Student: The target is the anti-sigma factor antagonist from Saccharomonospora piscinae: MTQSCTTRITHHDAITVLRLHGELDLLGTQELGKELEQACEAAQRGVVADLTGLTFLSSSGLSQLLRLADVCARRKVELRVLAPTRVTYRPLQITGLDQQLTVLTSTLDEALASLDPAATSATADAVAG

The starting design is a 63-residue minibinder: SLARALYRIARALSKGNASDAELESYIRYLEEYLENDPLDDDQRDFAEQLISEIREILRARRQ

Predicted starting complex, target first:
Amino acid sequence: MTQSCTTRITHHDAITVLRLHGELDLLGTQELGKELEQACEAAQRGVVADLTGLTFLSSSGLSQLLRLADVCARRKVELRVLAPTRVTYRPLQITGLDQQLTVLTSTLDEALASLDPAATSATADAVAG
Amino acid sequence: SLARALYRIARALSKGNASDAELESYIRYLEEYLENDPLDDDQRDFAEQLISEIREILRARRQ
Repeated sequence: MTQSCTTRITHHDAITVLRLHGELDLLGTQELGKELEQACEAAQRGVVADLTGLTFLSSSGLSQLLRLADVCARRKVELRVLAPTRVTYRPLQITGLDQQLTVLTSTLDEALASLDPAATSATADAVAG
Repeated sequence: SLARALYRIARALSKGNASDAELESYIRYLEEYLENDPLDDDQRDFAEQLISEIREILRARRQ
């Protein structure tokens, strides 16, 4: 059984993590796009698109990330794109999507921390206090 | 700029409804950058790969 790209979807509290492996190209987006979009439709507070396992990210893959961002924005769900490898961050830089999306080049733990209410509420604490 | 052109094309492709004429215009845009602009290797590779994907979309539609 040969697939261009695979996904593993996990949940960390109210955060949905989309772990991708393989090549996110035209074929990969045709195979996975609906599943990824449905996960964003069902997400509660946030989504991490974890691209660490990708070996290739094409323009079709970037278009898929834009579709996920559109779903998240409509649902008022936070999106983080974890792109720690050159294979993933260079396409984002070249297209300027690193300026349009919240892109992290660190670890999944750090991406999850960026969505932790305690971390994001530091500013909100000033307001509430 | 190439980044702006690539972003616009990626956004259009995300909608999935570009006409054949629009897809062909994207190829011409990208070919113009490849011919006329100083691109680094990564930019050149990405633009060429994007042209290849657009051509595959067109080929699939015409069969």

Where do they meet?

Tutor: The binder's first and third helices lie against a mostly helical site. It includes the target's hydrophobic L62, L66, P91, I94 and T95, the serines S58, S59 and S60, and the charged D70, R86 and R90. All structures and outcomes here are computed, not measured. Each trial is compared with the reference, the best design so far.

Student: Should I prioritize Q to F at position 49?

Tutor: No, predicted binding falls sharply. In the third helix, Q49 rests against target F56 and S58. The variant cannot be placed reliably, so I can only suggest that a bulky ring suits this partly polar spot poorly.

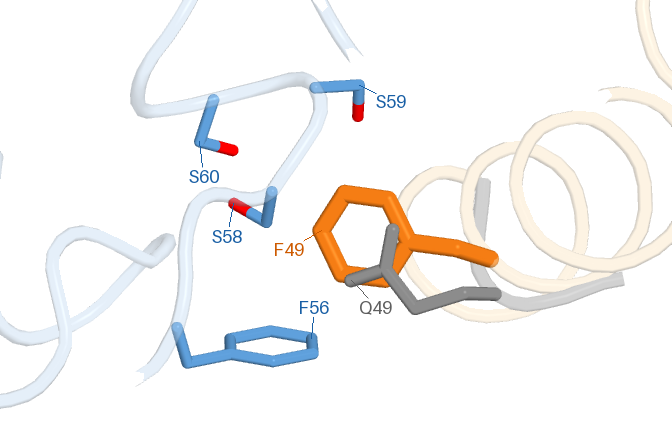
Q to F at position 49, overlaid on the reference pose near target F56 and S58, with the old side chain gray, the new orange and target residues blue. Here and below, any dashes link polar atoms that lie close in one sampled model; only those that persist from model to model count as bonds in the text.

Student: Can L to V at position 50 out-bind the reference?

Tutor: Yes, by a wide predicted margin. Both side chains touch target S59, so the contacts don't explain it, though the shorter valine may let the third helix settle better. This becomes the reference.

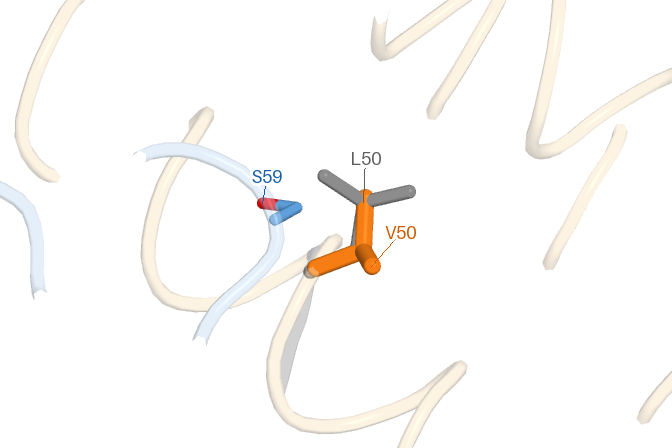
L to V at position 50, beside target S59.

Student: What is the expected effect of F to H at position 46 with E to Q at 53?

Tutor: Much weaker binding is expected. The smaller, more polar histidine loses F46's contacts with target S58, L62 and P91. Glutamine keeps a hydrogen bond to target S59 but loses those E53 makes to S58, S60 and the L26 backbone. Binder A10, Q49 and V50 also lose contacts. Either mutation could be responsible.

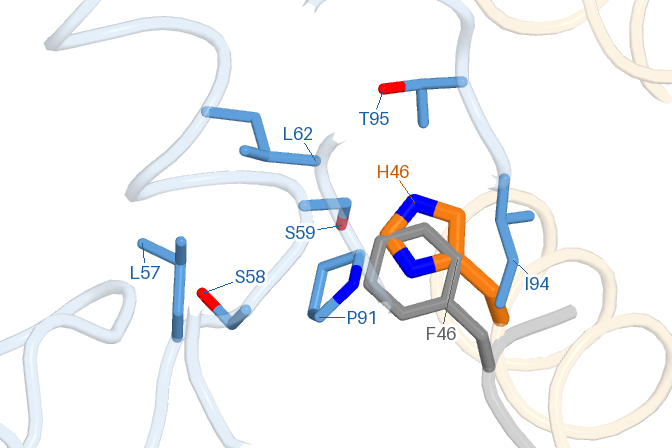
F to H at position 46, among target S58, L62, P91 and I94.

Student: I claim F to I at position 46 makes a better binder. Do you agree?

Tutor: I disagree; it is predicted to bind worse. Isoleucine retains target P91 and I94 but loses S58, S59, L62 and T95. Being hydrophobic seems insufficient without the ring's reach.

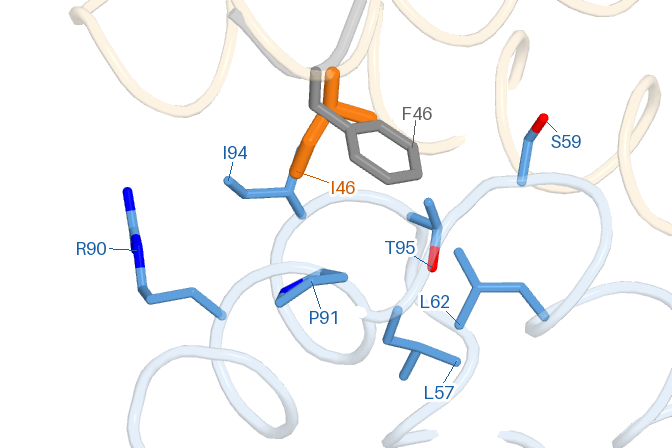
F to I at position 46, near target L62, P91 and I94.

Student: Is L to Y at position 6 with R to W at 11 an improvement or a liability?

Tutor: A large predicted liability. In the first helix, Y6 keeps target T95 and adds I94. W11 still lies against target L66 but gives up arginine's salt bridge to D70, and binder F46 loses target S58. The missing charge pair is a plausible cause, though untested alone.

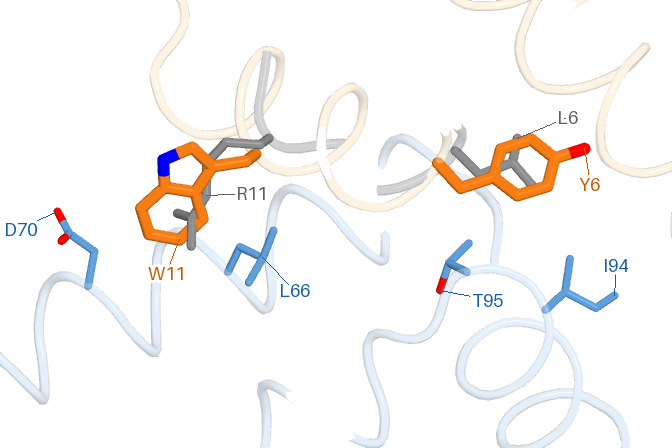
R to W at position 11 and L to Y at 6, with target L66, D70, I94 and T95.

Student: Up, down or flat for E to Q at position 53 alone?

Tutor: Down, in the prediction. E53 hydrogen bonds to target S58, S59 and S60 and the backbones of L26 and S60, while glutamine only grazes S59 and S60. A carboxylate accepts hydrogen bonds at both oxygens, which probably suits this cluster of donors better than an amide.

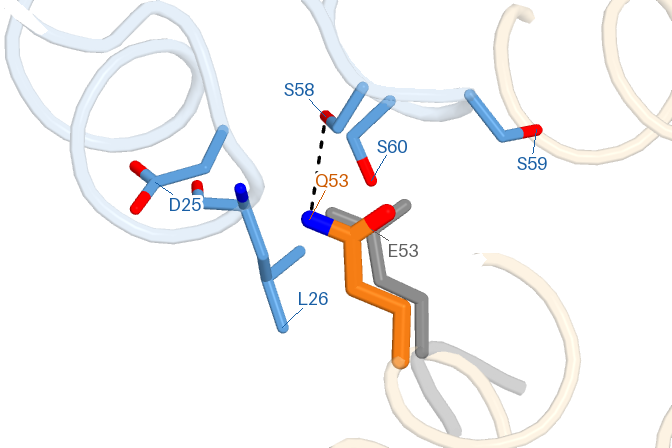
E to Q at position 53, by target L26, S58, S59 and S60.

Student: Is K to F at position 15 worth prioritizing?

Tutor: Not particularly; predicted binding is about unchanged. Lysine brushes target R67 and phenylalanine brushes D70, so this position looks peripheral. Binder E53 loses its bond to target S59 without evident cost. The reference keeps lysine.

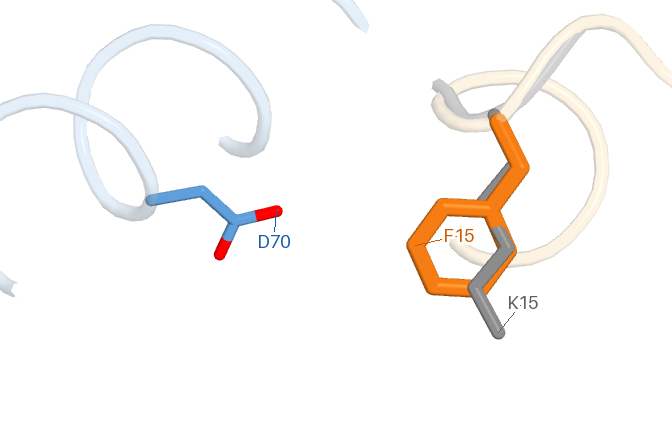
K to F at position 15, near target D70.

Student: Could I to V at position 57 beat the reference?

Tutor: No, it is predicted to fall short. Both third-helix residues meet target L26, so the contacts give no clear reason. With a methyl group less, valine may cover that leucine less fully.

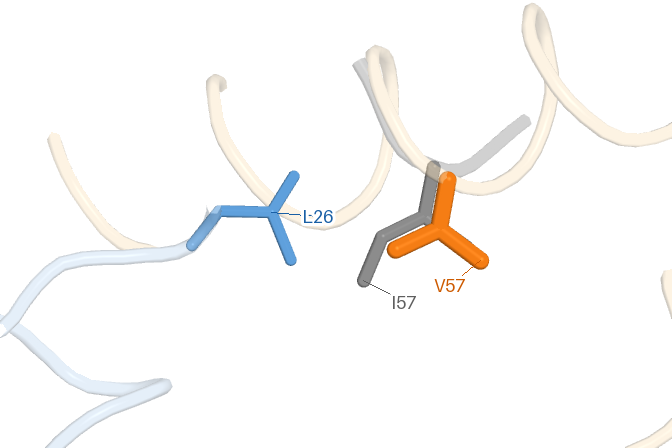
I to V at position 57, against target L26.

Student: What should I expect from A to D at position 3 with R to G at 11?

Tutor: Expect greatly diminished binding. A3 skims target I94, T95 and G96, while aspartate sits against T95 with no positive partner. Glycine loses the salt bridge to target D70 and most contact with L66, and may loosen the first helix. The effects cannot be separated.

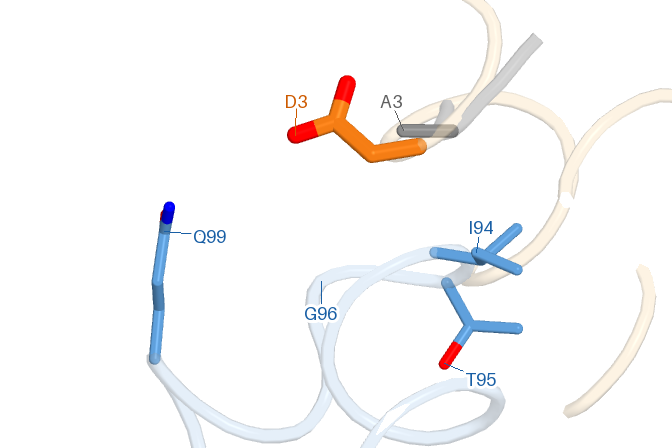
A to D at position 3, near target I94, T95 and G96.

Student: Suppose I say A to Q at position 3 with S to A at 14 binds better.

Tutor: The prediction agrees. Q3 hydrogen bonds to the backbone of target Q93 and lies along T95 and G96. A14, like serine, touches target S63 and bonds through its backbone to R67. The new hydrogen bond may help, as may alanine's preference for helices. Both mutations enter the reference.

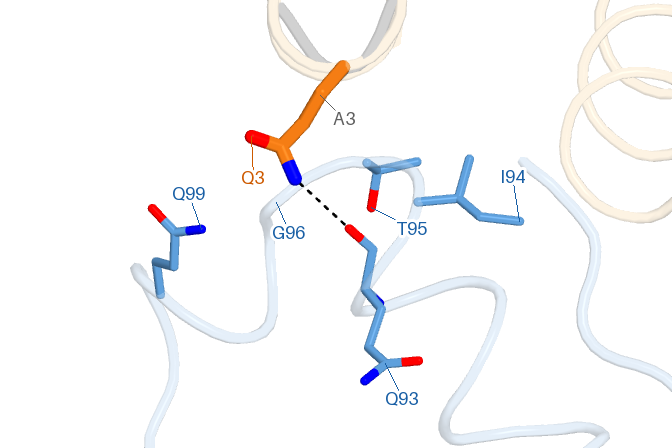
A to Q at position 3, with target Q93, T95 and G96.

Student: Does Y to V at position 7 help or hurt?

Tutor: It hurts predicted binding badly. Tyrosine spans target L97 and Q100, whereas valine touches T95 and L97. Binder R11 gains a hydrogen bond to Q100, which apparently cannot replace the ring's broad surface.

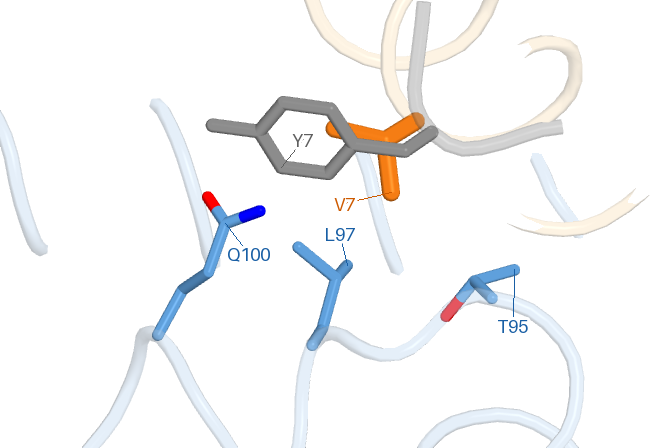
Y to V at position 7, beside target T95, L97 and Q100.

Student: Which way does binding go with A to E at position 14 and D to T at 42?

Tutor: Far down, as modelled. E14 adds contact with target L66 and R67 but brings negative charge near D70. In the third helix, T42 trades salt bridges with target R86 and R90 for a hydrogen bond to R86 and contact with I94. Both changes plausibly worsen the charge match.

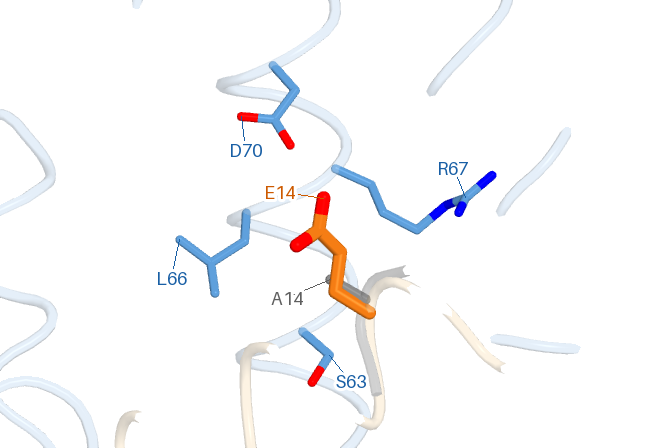
A to E at position 14, among target S63, L66, R67 and D70.

Student: Should I favor L to Y at position 13 with A to W at 14?

Tutor: No, predicted binding drops steeply. L13 makes only glancing contact, while tyrosine presses against target S59, S60 and S63. W14 meets target R67 and D70 but loses alanine's S63 contact and backbone bond to R67. Together, the rings may crowd this polar surface.

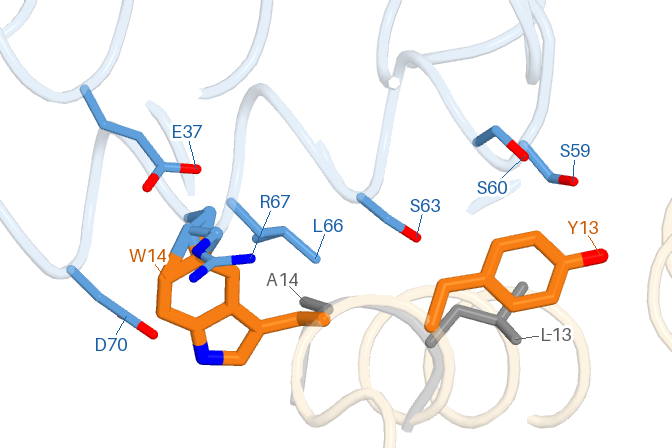
A to W at position 14 and L to Y at 13, with target S59, S60, S63, R67 and D70.

Student: Can D to Y at position 40 outdo the reference?

Tutor: No, they roughly tie in the prediction. This loop residue loses its salt bridge to target R90, and tyrosine finds no lasting partner. Binder D42 still pairs with R90 and now touches target I94, perhaps making the lost bridge dispensable. The reference keeps D40.

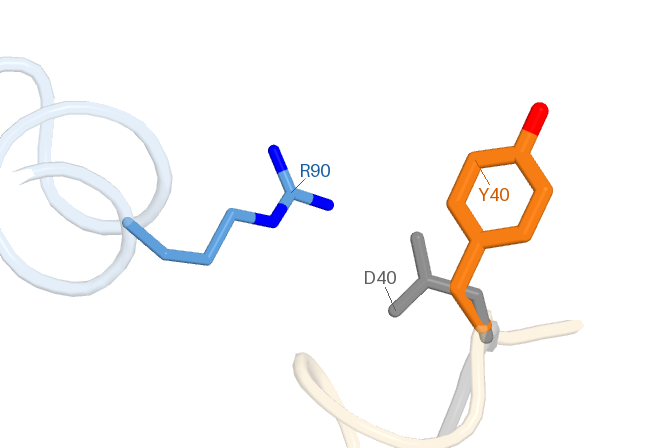
D to Y at position 40, near target R90.

Student: What effect is expected from L to I at position 13 with F to D at 46?

Tutor: A large loss of binding is expected. No dependable pose emerges, so the new contacts are unknown. L13 only skirts target S59, S63 and R67, so I suspect the charge replacing F46 on the hydrophobic patch, though that isn't isolated.

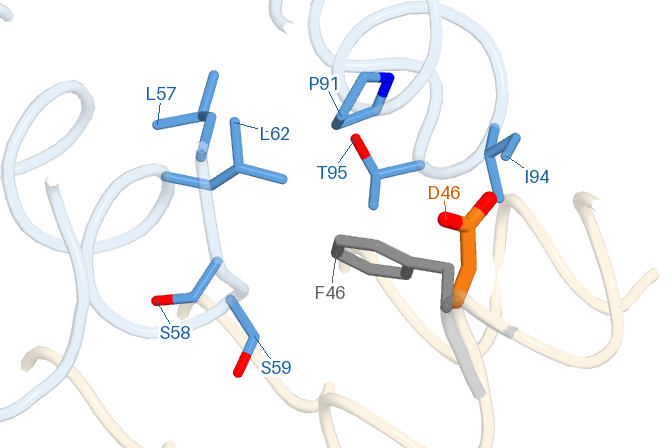
F to D at position 46, overlaid on the reference pose near target L62, P91 and I94.

Student: Would you agree that Q to E at position 43 with F to Y at 46 binds better?

Tutor: No, it is computed to bind worse. Either residue at 43 just grazes target I94. Y46 keeps most of phenylalanine's contacts and hydrogen bonds to the target S59 backbone, but loses S58. The hydroxyl may be awkward to bury, though E43 could also contribute.

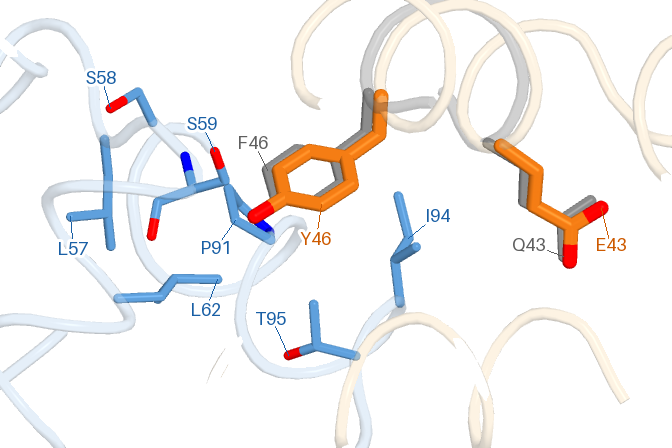
F to Y at position 46 and Q to E at 43, with target S58, S59, L62 and I94.

Student: Is Q to F at position 3 an asset or a liability?

Tutor: A major liability, by prediction. The ring keeps target T95 but loses G96 and the hydrogen bond to Q93's backbone. Exposed backbone here seems better served by an amide than by hydrophobic bulk.

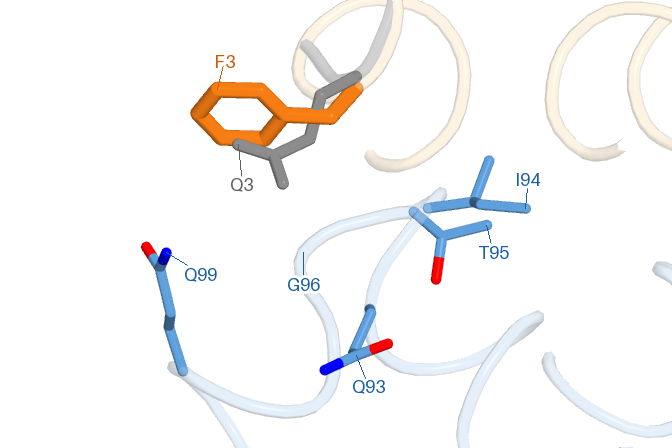
Q to F at position 3, by target Q93, T95 and G96.

Student: Up, down or flat for A to Q at position 60?

Tutor: Predicted binding goes up. Alanine, late in the third helix, has no persistent target contact. The longer glutamine hydrogen bonds to target Q30, which likely helps by extending the interface. It joins the reference.

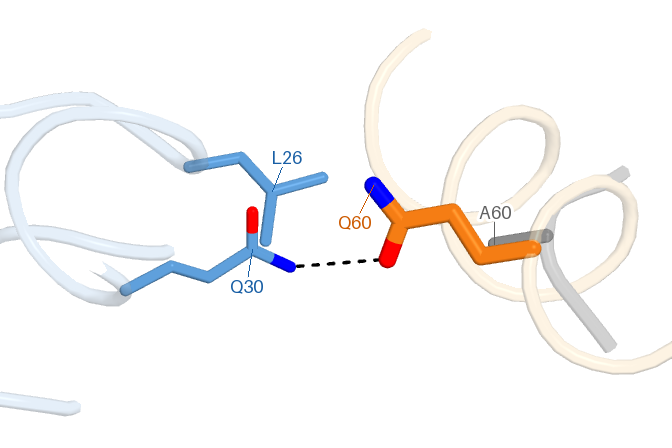
A to Q at position 60, near target L26 and Q30.

Student: Which design is best overall?

Tutor: That one, carrying Q3, A14, V50 and Q60. It has a confidently modelled interface and is predicted to bind far better than the start: SLQRALYRIARALAKGNASDAELESYIRYLEEYLENDPLDDDQRDFAEQVISEIREILRQRRQ

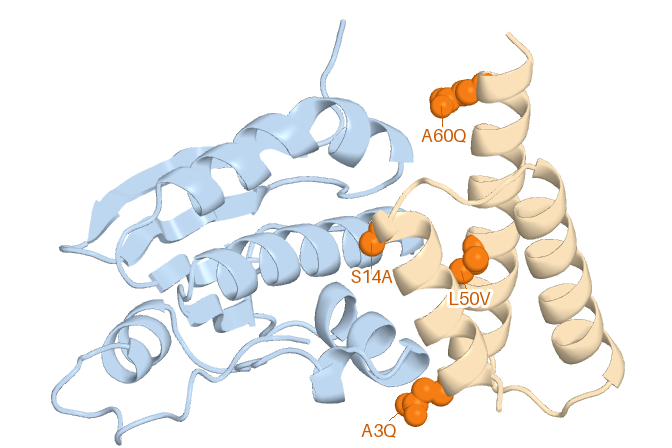
The final complex, with the target pale blue, the binder pale orange and side chains differing from the start as orange spheres.

Student: So what does this target want from a binder?

Tutor: The predictions favor phenylalanine at 46 on the target's L62, P91, I94 and T95 patch, and glutamate at 53 against its serines. They prefer tyrosine at 7 over target L97, compact valine at 50 and isoleucine at 57 against target L26. Glutamines suit 3 and 60, where they reach hydrogen-bond partners, and also 49.

On evidence from paired mutations only, they favor arginine at 11 facing target D70, aspartate at 42 facing target R86 and R90, and a small residue at 14. Positions 15 and 40 appear tolerant. They argue against phenylalanine at 3 or 49, shrinking 7, 46 or 57, and neutralizing 53, and less certainly against polar groups at 46 or bulk and negative charge at 14.